The surface of glutaredoxin covered by this nanobody was made largely of loops, bordered by parts of helices and a strand. It offered exposed phenylalanine and proline rings alongside histidines and several positively charged side chains.

Target sequence: MLDPDRYDQQAIEIVFVTSPRCHFCRDASELLEDLGDPYALNVREVALESVEGVAIASRFRVPFPPVLLIDGNYFGHGRISRRKLTKALDAIVGAEVAK

Starting nanobody: QVQLVESGGGSVQAGGSLRLSCAASGRTFSIYQMAWFRQAPGKERENVAVINVRDGSAYYAESVKGRFTISRDNAKNTVYLQMNSLKPEDTAVYYCAADVYYDDGDDDDDGIAYWGQGTQVTVSS

Structure prediction before any mutation:
Amino acid sequence: MLDPDRYDQQAIEIVFVTSPRCHFCRDASELLEDLGDPYALNVREVALESVEGVAIASRFRVPFPPVLLIDGNYFGHGRISRRKLTKALDAIVGAEVAK
Amino acid sequence: QVQLVESGGGSVQAGGSLRLSCAASGRTFSIYQMAWFRQAPGKERENVAVINVRDGSAYYAESVKGRFTISRDNAKNTVYLQMNSLKPEDTAVYYCAADVYYDDGDDDDDGIAYWGQGTQVTVSS
């Protein structure tokens, strides 16, 4: 288990694009909260209708919330898999350690 | 493969109404959300309405609230956009979109966004 203070200093940036009444957004939010213990995450919520949200949906051509970016890169949308997200986060942590 | 077929576009005078339809067809898929988007000339494509097709709850862009209604007919895998009190600024190409999940035994549960070809709506003053 990683040091919580290390997570704060080496936090992984998550952009979490949501909309009201979004079918999968609560599940994704709960998953991100759960992963906040084993990983240092900075989660920023962006409304899909906002200027930034529209730009994200256009850039990645994914109009269905939630949309998740990890360190500025598209990860996934809609139904977010805990298994896939954890693997992506582990890969980031592993790459930082190897440096 | 999923096909989305839009219909109901056309030209109307301001104050008029149109009803758009979007039928989803294909084999062995699940859809949880469907949406209408629109793109006016020189503007980015914008969300107009989204419906949770499981429970019928809906979200609307502020510019269309009270005038547009998204609805569903799950027996036909079809969503509708009833557009009332149309204004010239509603002129755009309207696109249907669906977030599709395949039920094929693969542990990968990522959705695939499908888009219709678009239907023109023109509102003249």

All structures were predicted and all binding outcomes inferred from them, with nothing measured. Residues were numbered sequentially along each chain, not by an antibody scheme. Each mutant was made from the best nanobody so far, called the template, and compared with it.

## Mutant 1: D99L+Y101N

In the binder's CDR3, Asp99 lay against target Phe64 and hydrogen-bonded to His77. Binder Tyr101 rested on target Phe24 and Arg79, bonding to the latter's backbone. Replacing both was predicted to be severely damaging. No reliable pose emerged, perhaps because leucine could not accept a hydrogen bond and asparagine lacked tyrosine's broad face.

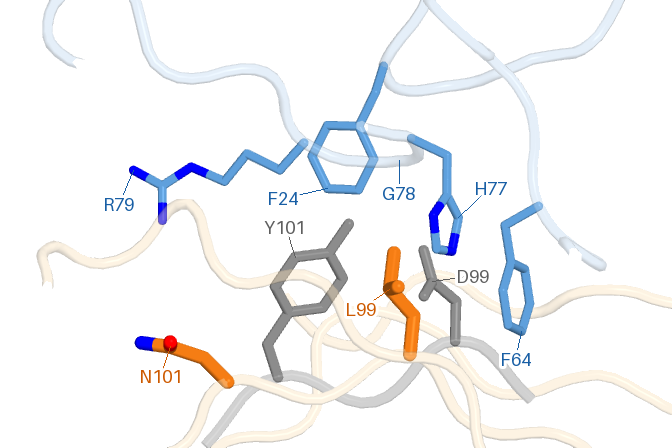
D99L+Y101N, with old side chains in gray, new ones in orange, and target Phe24, Phe64, His77 and Arg79 in blue. Throughout, dashed lines are the polar contacts of just the one model drawn; some don't hold up in repeat predictions, and the text doesn't count them.

## Mutant 2: Y59F+D99N

Binder Tyr59, in CDR2, touched target Glu49, while binder Asp99 met target Phe64 and His77. The mutant scored far below the template and could not be placed with confidence. Both mutations roughly preserved shape, suggesting that the hydroxyl, the carboxylate or both mattered.

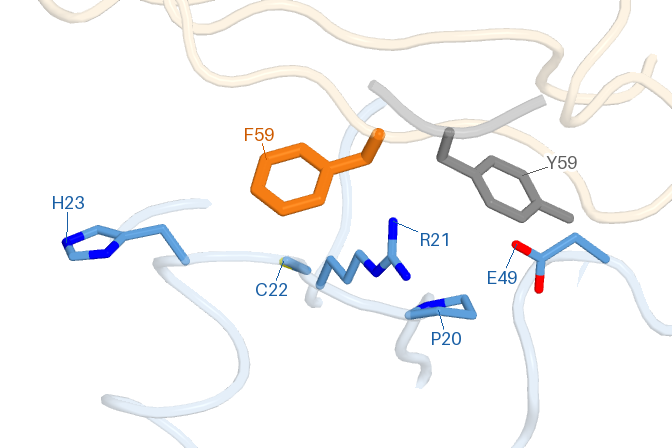
Y59F with target Pro20, Arg21 and Glu49.

## Mutant 3: Q33Y+D55Y

Binder Gln33, in CDR1, contacted target Phe64 and hydrogen-bonded to the Pro65 backbone. Asp55, in CDR2, had no steady partner. Predicted affinity rose sharply, and this mutant became the template.

The new Tyr33 covered target Phe64 and Pro65 and hydrogen-bonded to Ser19, while the new Tyr55 lay against target Arg21. The binder's framework also engaged, with Arg45 reaching target Arg61 and Asn47 reaching target Ala57 and Ser58, although binder Asp110 lost its salt bridge to target Lys84. The rings probably buried more surface, but their contributions could not be separated.

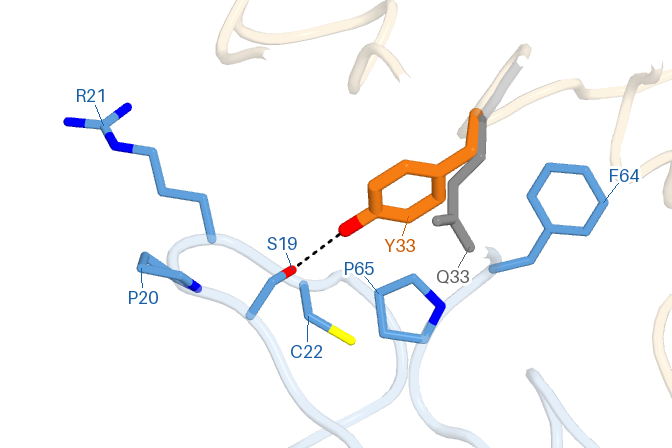
Q33Y with target Ser19, Phe64 and Pro65, the old binder laid onto the new pose.

## Mutant 4: Y59H+D107Q

Binder Tyr59 now sat against target Ser19, Leu48 and Glu49, and Asp107, in CDR3, grazed target Arg79. The mutant came out far behind in the prediction. His59 kept the first two contacts but lost target Glu49, while Gln107 settled against target Arg79. Binder Asn47 left target Ala57 and Ser58. A smaller ring or the lost negative charge may have been responsible.

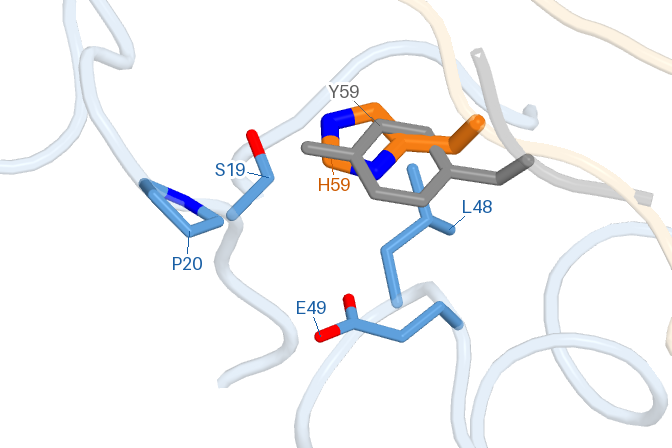
Y59H with target Ser19, Leu48 and Glu49.

## Mutant 5: D106W+D107Q

Both of these CDR3 aspartates only brushed target Arg79. Predicted affinity fell steeply, and no dependable pose was found. The acids may have attracted the basic surface from a distance, or tryptophan may have been too bulky for the loop.

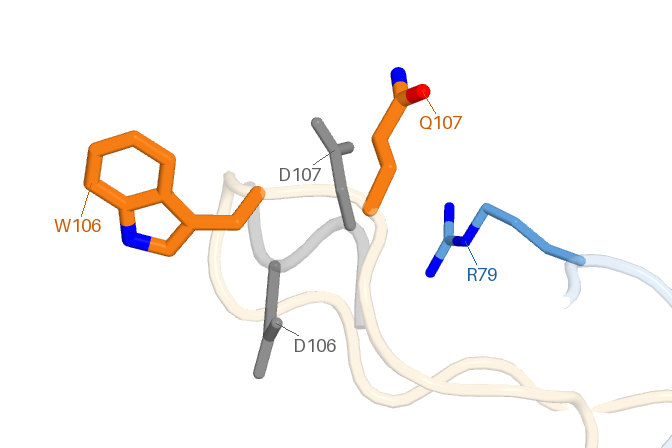
D106W+D107Q with target Arg79.

## Mutant 6: Y33N+D108W

Binder Tyr33 engaged target Ser19, Phe64 and Pro65. In CDR3, Asp108 hydrogen-bonded to target Ser81, formed a salt bridge with Arg83 and bonded through its own backbone to Lys84. This was a much poorer predicted binder, with no trustworthy pose. Loss of either the aromatic cover or the charge pairing could have accounted for it.

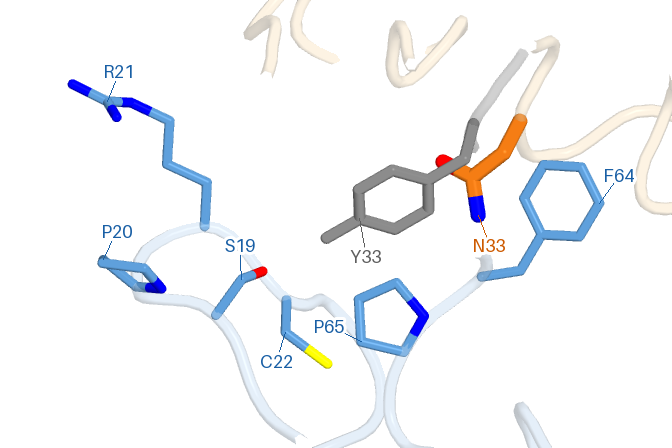
Y33N with target Ser19, Phe64 and Pro65.

## Mutant 7: D107Q+D108Q

Binder Asp107 skimmed target Arg79, and binder Asp108 held target Ser81, Arg83 and Lys84. The double glutamine scored far below the template. Gln107 made only glancing contact with target Ser81, as did Gln108 with target Lys84. Longer, neutral amides apparently could not replace this pair of acids beside a basic patch.

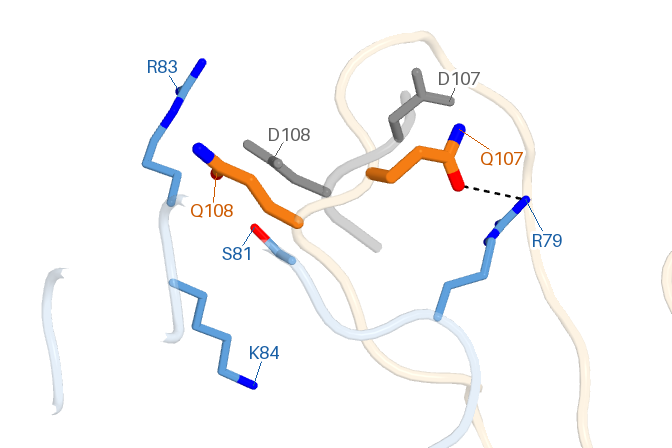
D107Q+D108Q with target Arg79, Ser81, Arg83 and Lys84.

## Mutant 8: D110S+A113V

In CDR3, Asp110 made marginal contact with target Gly76, His77, Arg79 and Lys84, and Ala113 just reached target Phe64. The pair was predicted to be advantageous and was carried forward in the template.

Ser110 nestled against target His77, hydrogen-bonding to its backbone, and formed a main-chain bond with target Arg79. Val113 pressed on target Phe64. A small polar residue plausibly let the loop approach more closely, while valine added nonpolar contact, though neither was tested alone.

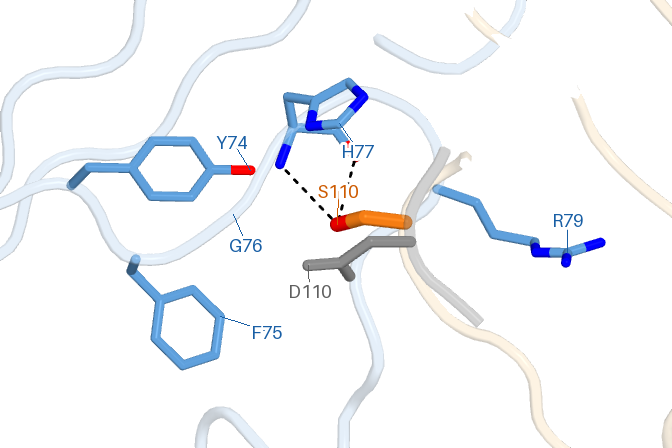
D110S with target Gly76, His77 and Arg79.

## Mutant 9: V50F+D107E

Binder Val50, in CDR2, rested on target Pro63, while binder Asp107 still grazed target Arg79. Predicted affinity fell. Phe50 reached target Leu48 as well as Pro63, and the backbone of Glu107 bonded to target Arg79, so the contacts did not explain the decline.

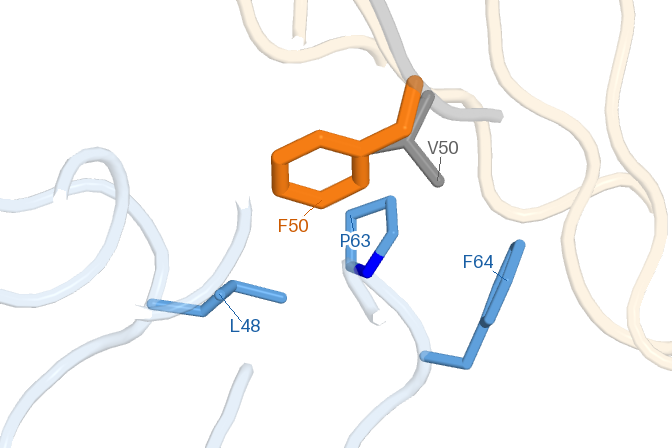
V50F with target Leu48, Pro63 and Phe64.

## Mutant 10: Y101Q+D107N

Binder Tyr101 lay across target Phe24 and Arg79, whereas binder Asp107 scarcely met that arginine. The mutations were predicted to be strongly damaging. Gln101 touched target Phe24 and Gly78 and kept the bond to the Arg79 backbone, but no longer lay against that residue. Binder Asp109 and Ser110 lost hydrogen bonds to target Arg79 and His77, respectively, so the ring may have helped seat the loop.

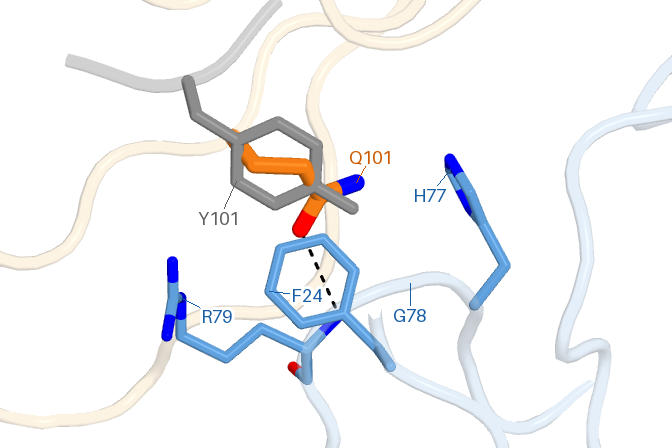
Y101Q with target Phe24, Gly78 and Arg79.

## Mutant 11: D108S+S110P

In this template, Asp108 shared a main-chain hydrogen bond with target Ser81, and Ser110 bonded to the backbones of target His77 and Arg79. The mutant came out behind in the prediction. Ser108 still touched target Ser81, but Pro110 made only faint contacts, and binder Tyr101 lost its bond to target Arg79. Proline's lack of both a hydroxyl and a backbone NH was a likely contributor.

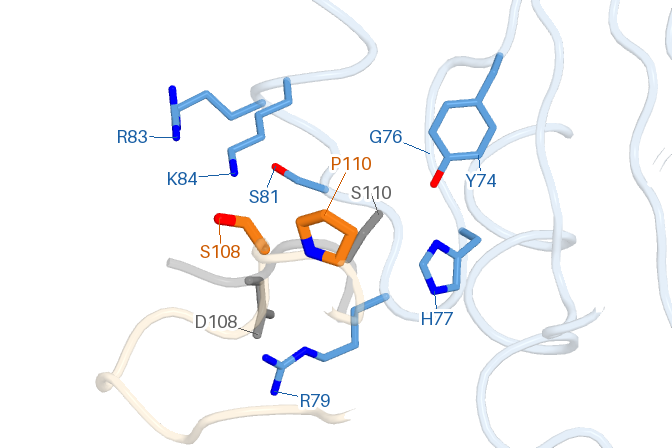
D108S+S110P with target His77, Arg79 and Ser81.

## Mutant 12: Y33F+D108N

Binder Tyr33 bonded to target Ser19 while covering Phe64 and Pro65, and binder Asp108 bonded to the backbone of target Ser81. The mutations were predicted to be tolerated, scoring about level with the template, which was retained. Phe33 kept the ring contacts, and Asn108 lay against target Ser81. The bond to target Ser19 therefore appeared dispensable.

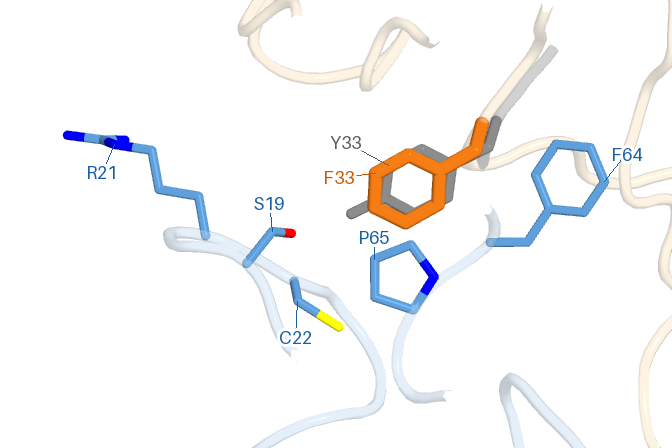
Y33F with target Ser19, Phe64 and Pro65.

## Mutant 13: D107N+D109E

Binder Asp107 brushed target Arg79. Binder Asp109 bonded to that arginine through its own backbone and formed a salt bridge with target Lys84. Predicted affinity dropped sharply. Asn107 remained peripheral, and Glu109 only skimmed the former partners. Since glutamate kept the charge, side-chain length may have mattered at 109, although the acid at 107 was lost too.

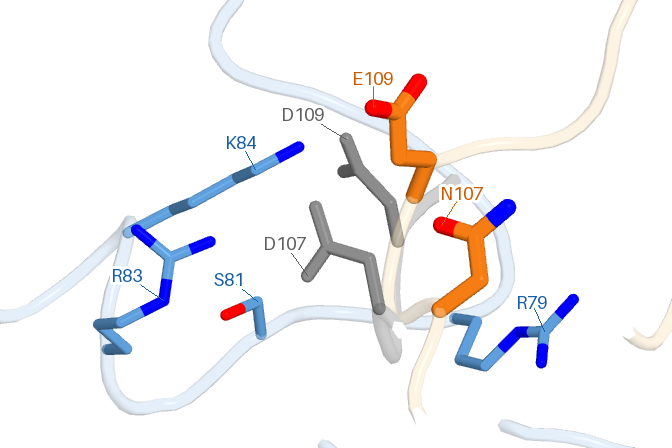
D107N+D109E with target Arg79 and Lys84.

## Mutant 14: Y59K+D107I

Binder Tyr59 covered target Ser19, Leu48 and Glu49, and binder Asp107 lay at the fringe of target Arg79. The result was a far poorer predicted binder whose placement was uncertain. Any attraction between lysine and target Glu49 apparently failed to offset the loss of a ring and an acid.

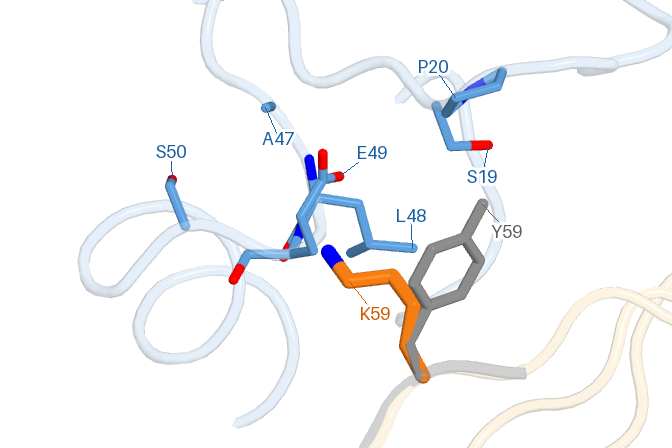
Y59K with target Ser19, Leu48 and Glu49, the mutant laid onto the template's pose.

## Mutant 15: D107V+D108N

Binder Asp107 lightly touched target Arg79, next to the main-chain bond from binder Asp108 to target Ser81. This mutant scored far below the template. Val107 found no steady partner, Asn108 merely grazed target Arg79, and binder Asp109 lost its bond to that arginine. Because D108N had been tolerated alongside Y33F, the valine or the removal of both charges seemed the likelier cause.

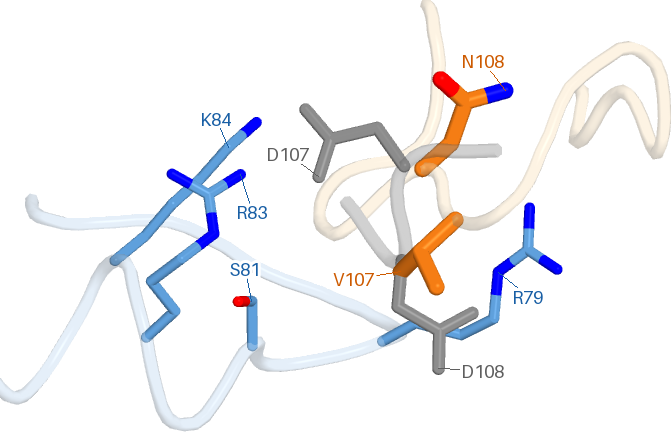
D107V+D108N with target Arg79, Ser81, Arg83 and Lys84.

## Mutant 16: D99E+D109Y

Binder Asp99 contacted target Phe64 and His77, and binder Asp109 held target Arg79 and Lys84. The prediction put the mutant far behind. Glu99 preserved the old contacts, but Tyr109 lost the salt bridge and hardly reached target Arg79, to which binder Tyr101 no longer bonded. This pointed toward position 109 without clearing D99E.

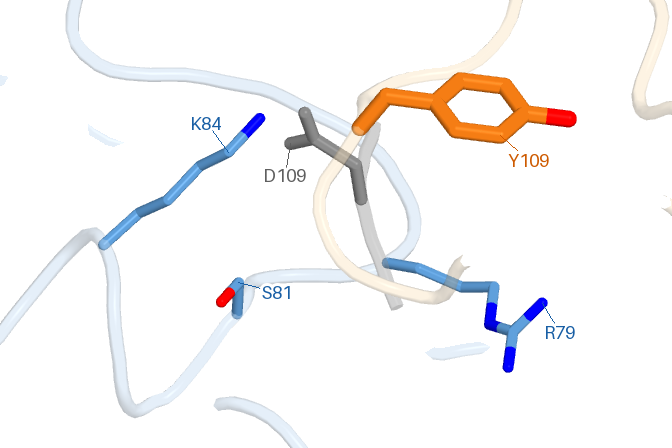
D109Y with target Arg79, Ser81 and Lys84.

## Mutant 17: Y33F+S57D

Binder Tyr33 met target Ser19, Phe64 and Pro65, while Ser57, in CDR2, had no lasting contact. Predicted affinity rose, and the mutant became the template.

Asp57 formed a salt bridge with target Arg21, and Phe33 touched target Cys22 as well as Phe64 and Pro65. Binder Tyr32 gained a hydrogen bond to target His23. As Y33F had brought no gain alongside D108N, the salt bridge was the more plausible source, although S57D was never tested alone.

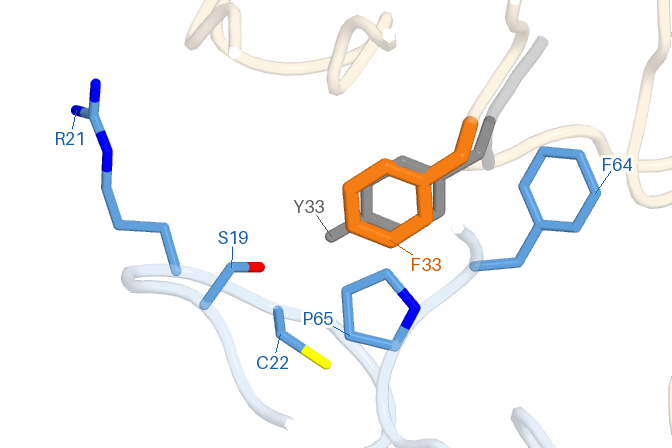
Y33F with target Arg21, Cys22, Phe64 and Pro65.

## Mutant 18: Y32N+A35Y

In CDR1, Tyr32 lay against target His23 and Phe24, hydrogen-bonding to the histidine, and Ala35 touched target Phe64. The pair was predicted to be severely damaging. The binder shifted, leaving Asn32 in faint contact with target Arg79. Tyr35 still met target Phe64, but binder Phe33 moved from target Cys22 and Pro65 to Phe24. The missing ring at 32 or crowding at 35 could have displaced it.

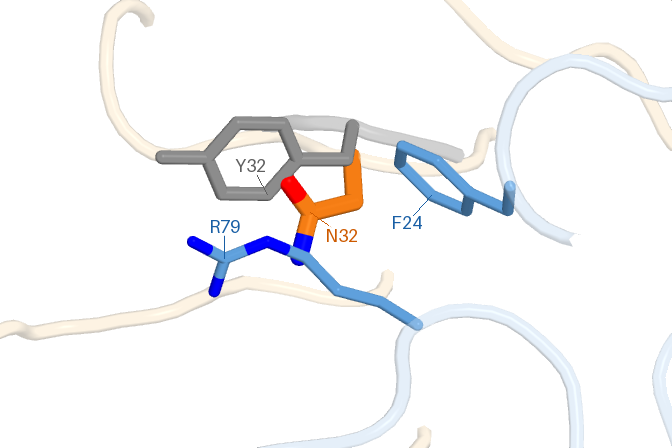
Y32N with target Phe24 and Arg79, the old binder laid onto the new pose.

## What the target favored

The best design was mutant 17, which carried Q33F+D55Y+S57D+D110S+A113V relative to the start. It was a far better predicted binder than the starting nanobody, with a confidently modelled interface.

Final sequence: QVQLVESGGGSVQAGGSLRLSCAASGRTFSIYFMAWFRQAPGKERENVAVINVRYGDAYYAESVKGRFTISRDNAKNTVYLQMNSLKPEDTAVYYCAADVYYDDGDDDDSGIVYWGQGTQVTVSS

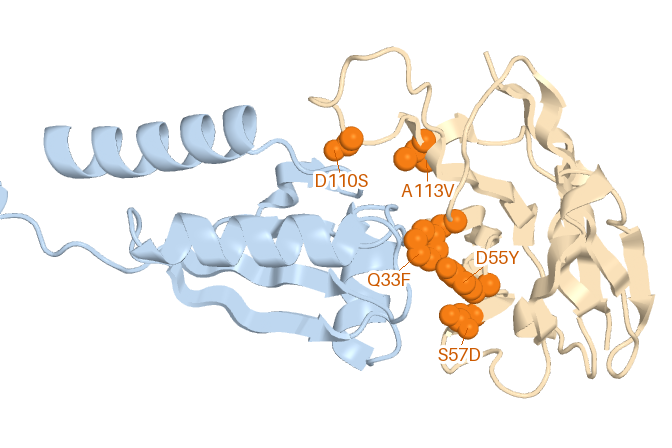
The final complex, with the target in pale blue, the binder in pale orange and side chains that differ from the start as orange spheres.

The predictions favored a largely nonpolar enclosure for target Pro63, Phe64 and Pro65, built from an aromatic ring at binder position 33 and small residues at 35, 50 and 113. Binder Asp99 bordered it and bonded to target His77. Tyrosines at binder positions 32, 59 and 101 covered the surrounding surface, while a ring at 55 and an acid at 57 suited target Arg21.

Opposite target Arg79, Arg83 and Lys84, the predictions favored an aspartate-rich stretch at binder positions 106 to 109, followed by a small hydrogen-bonding residue at 110. Every mutant lacking binder Asp107 fell behind, despite that residue's slight contact in the templates concerned.

The changes to avoid were stripping charge from this loop, replacing the interface rings with smaller or flexible polar groups, adding bulk at 35, 50 or 109, and placing proline at 110. Because all mutations came in pairs, each preference for a single position remained an inference.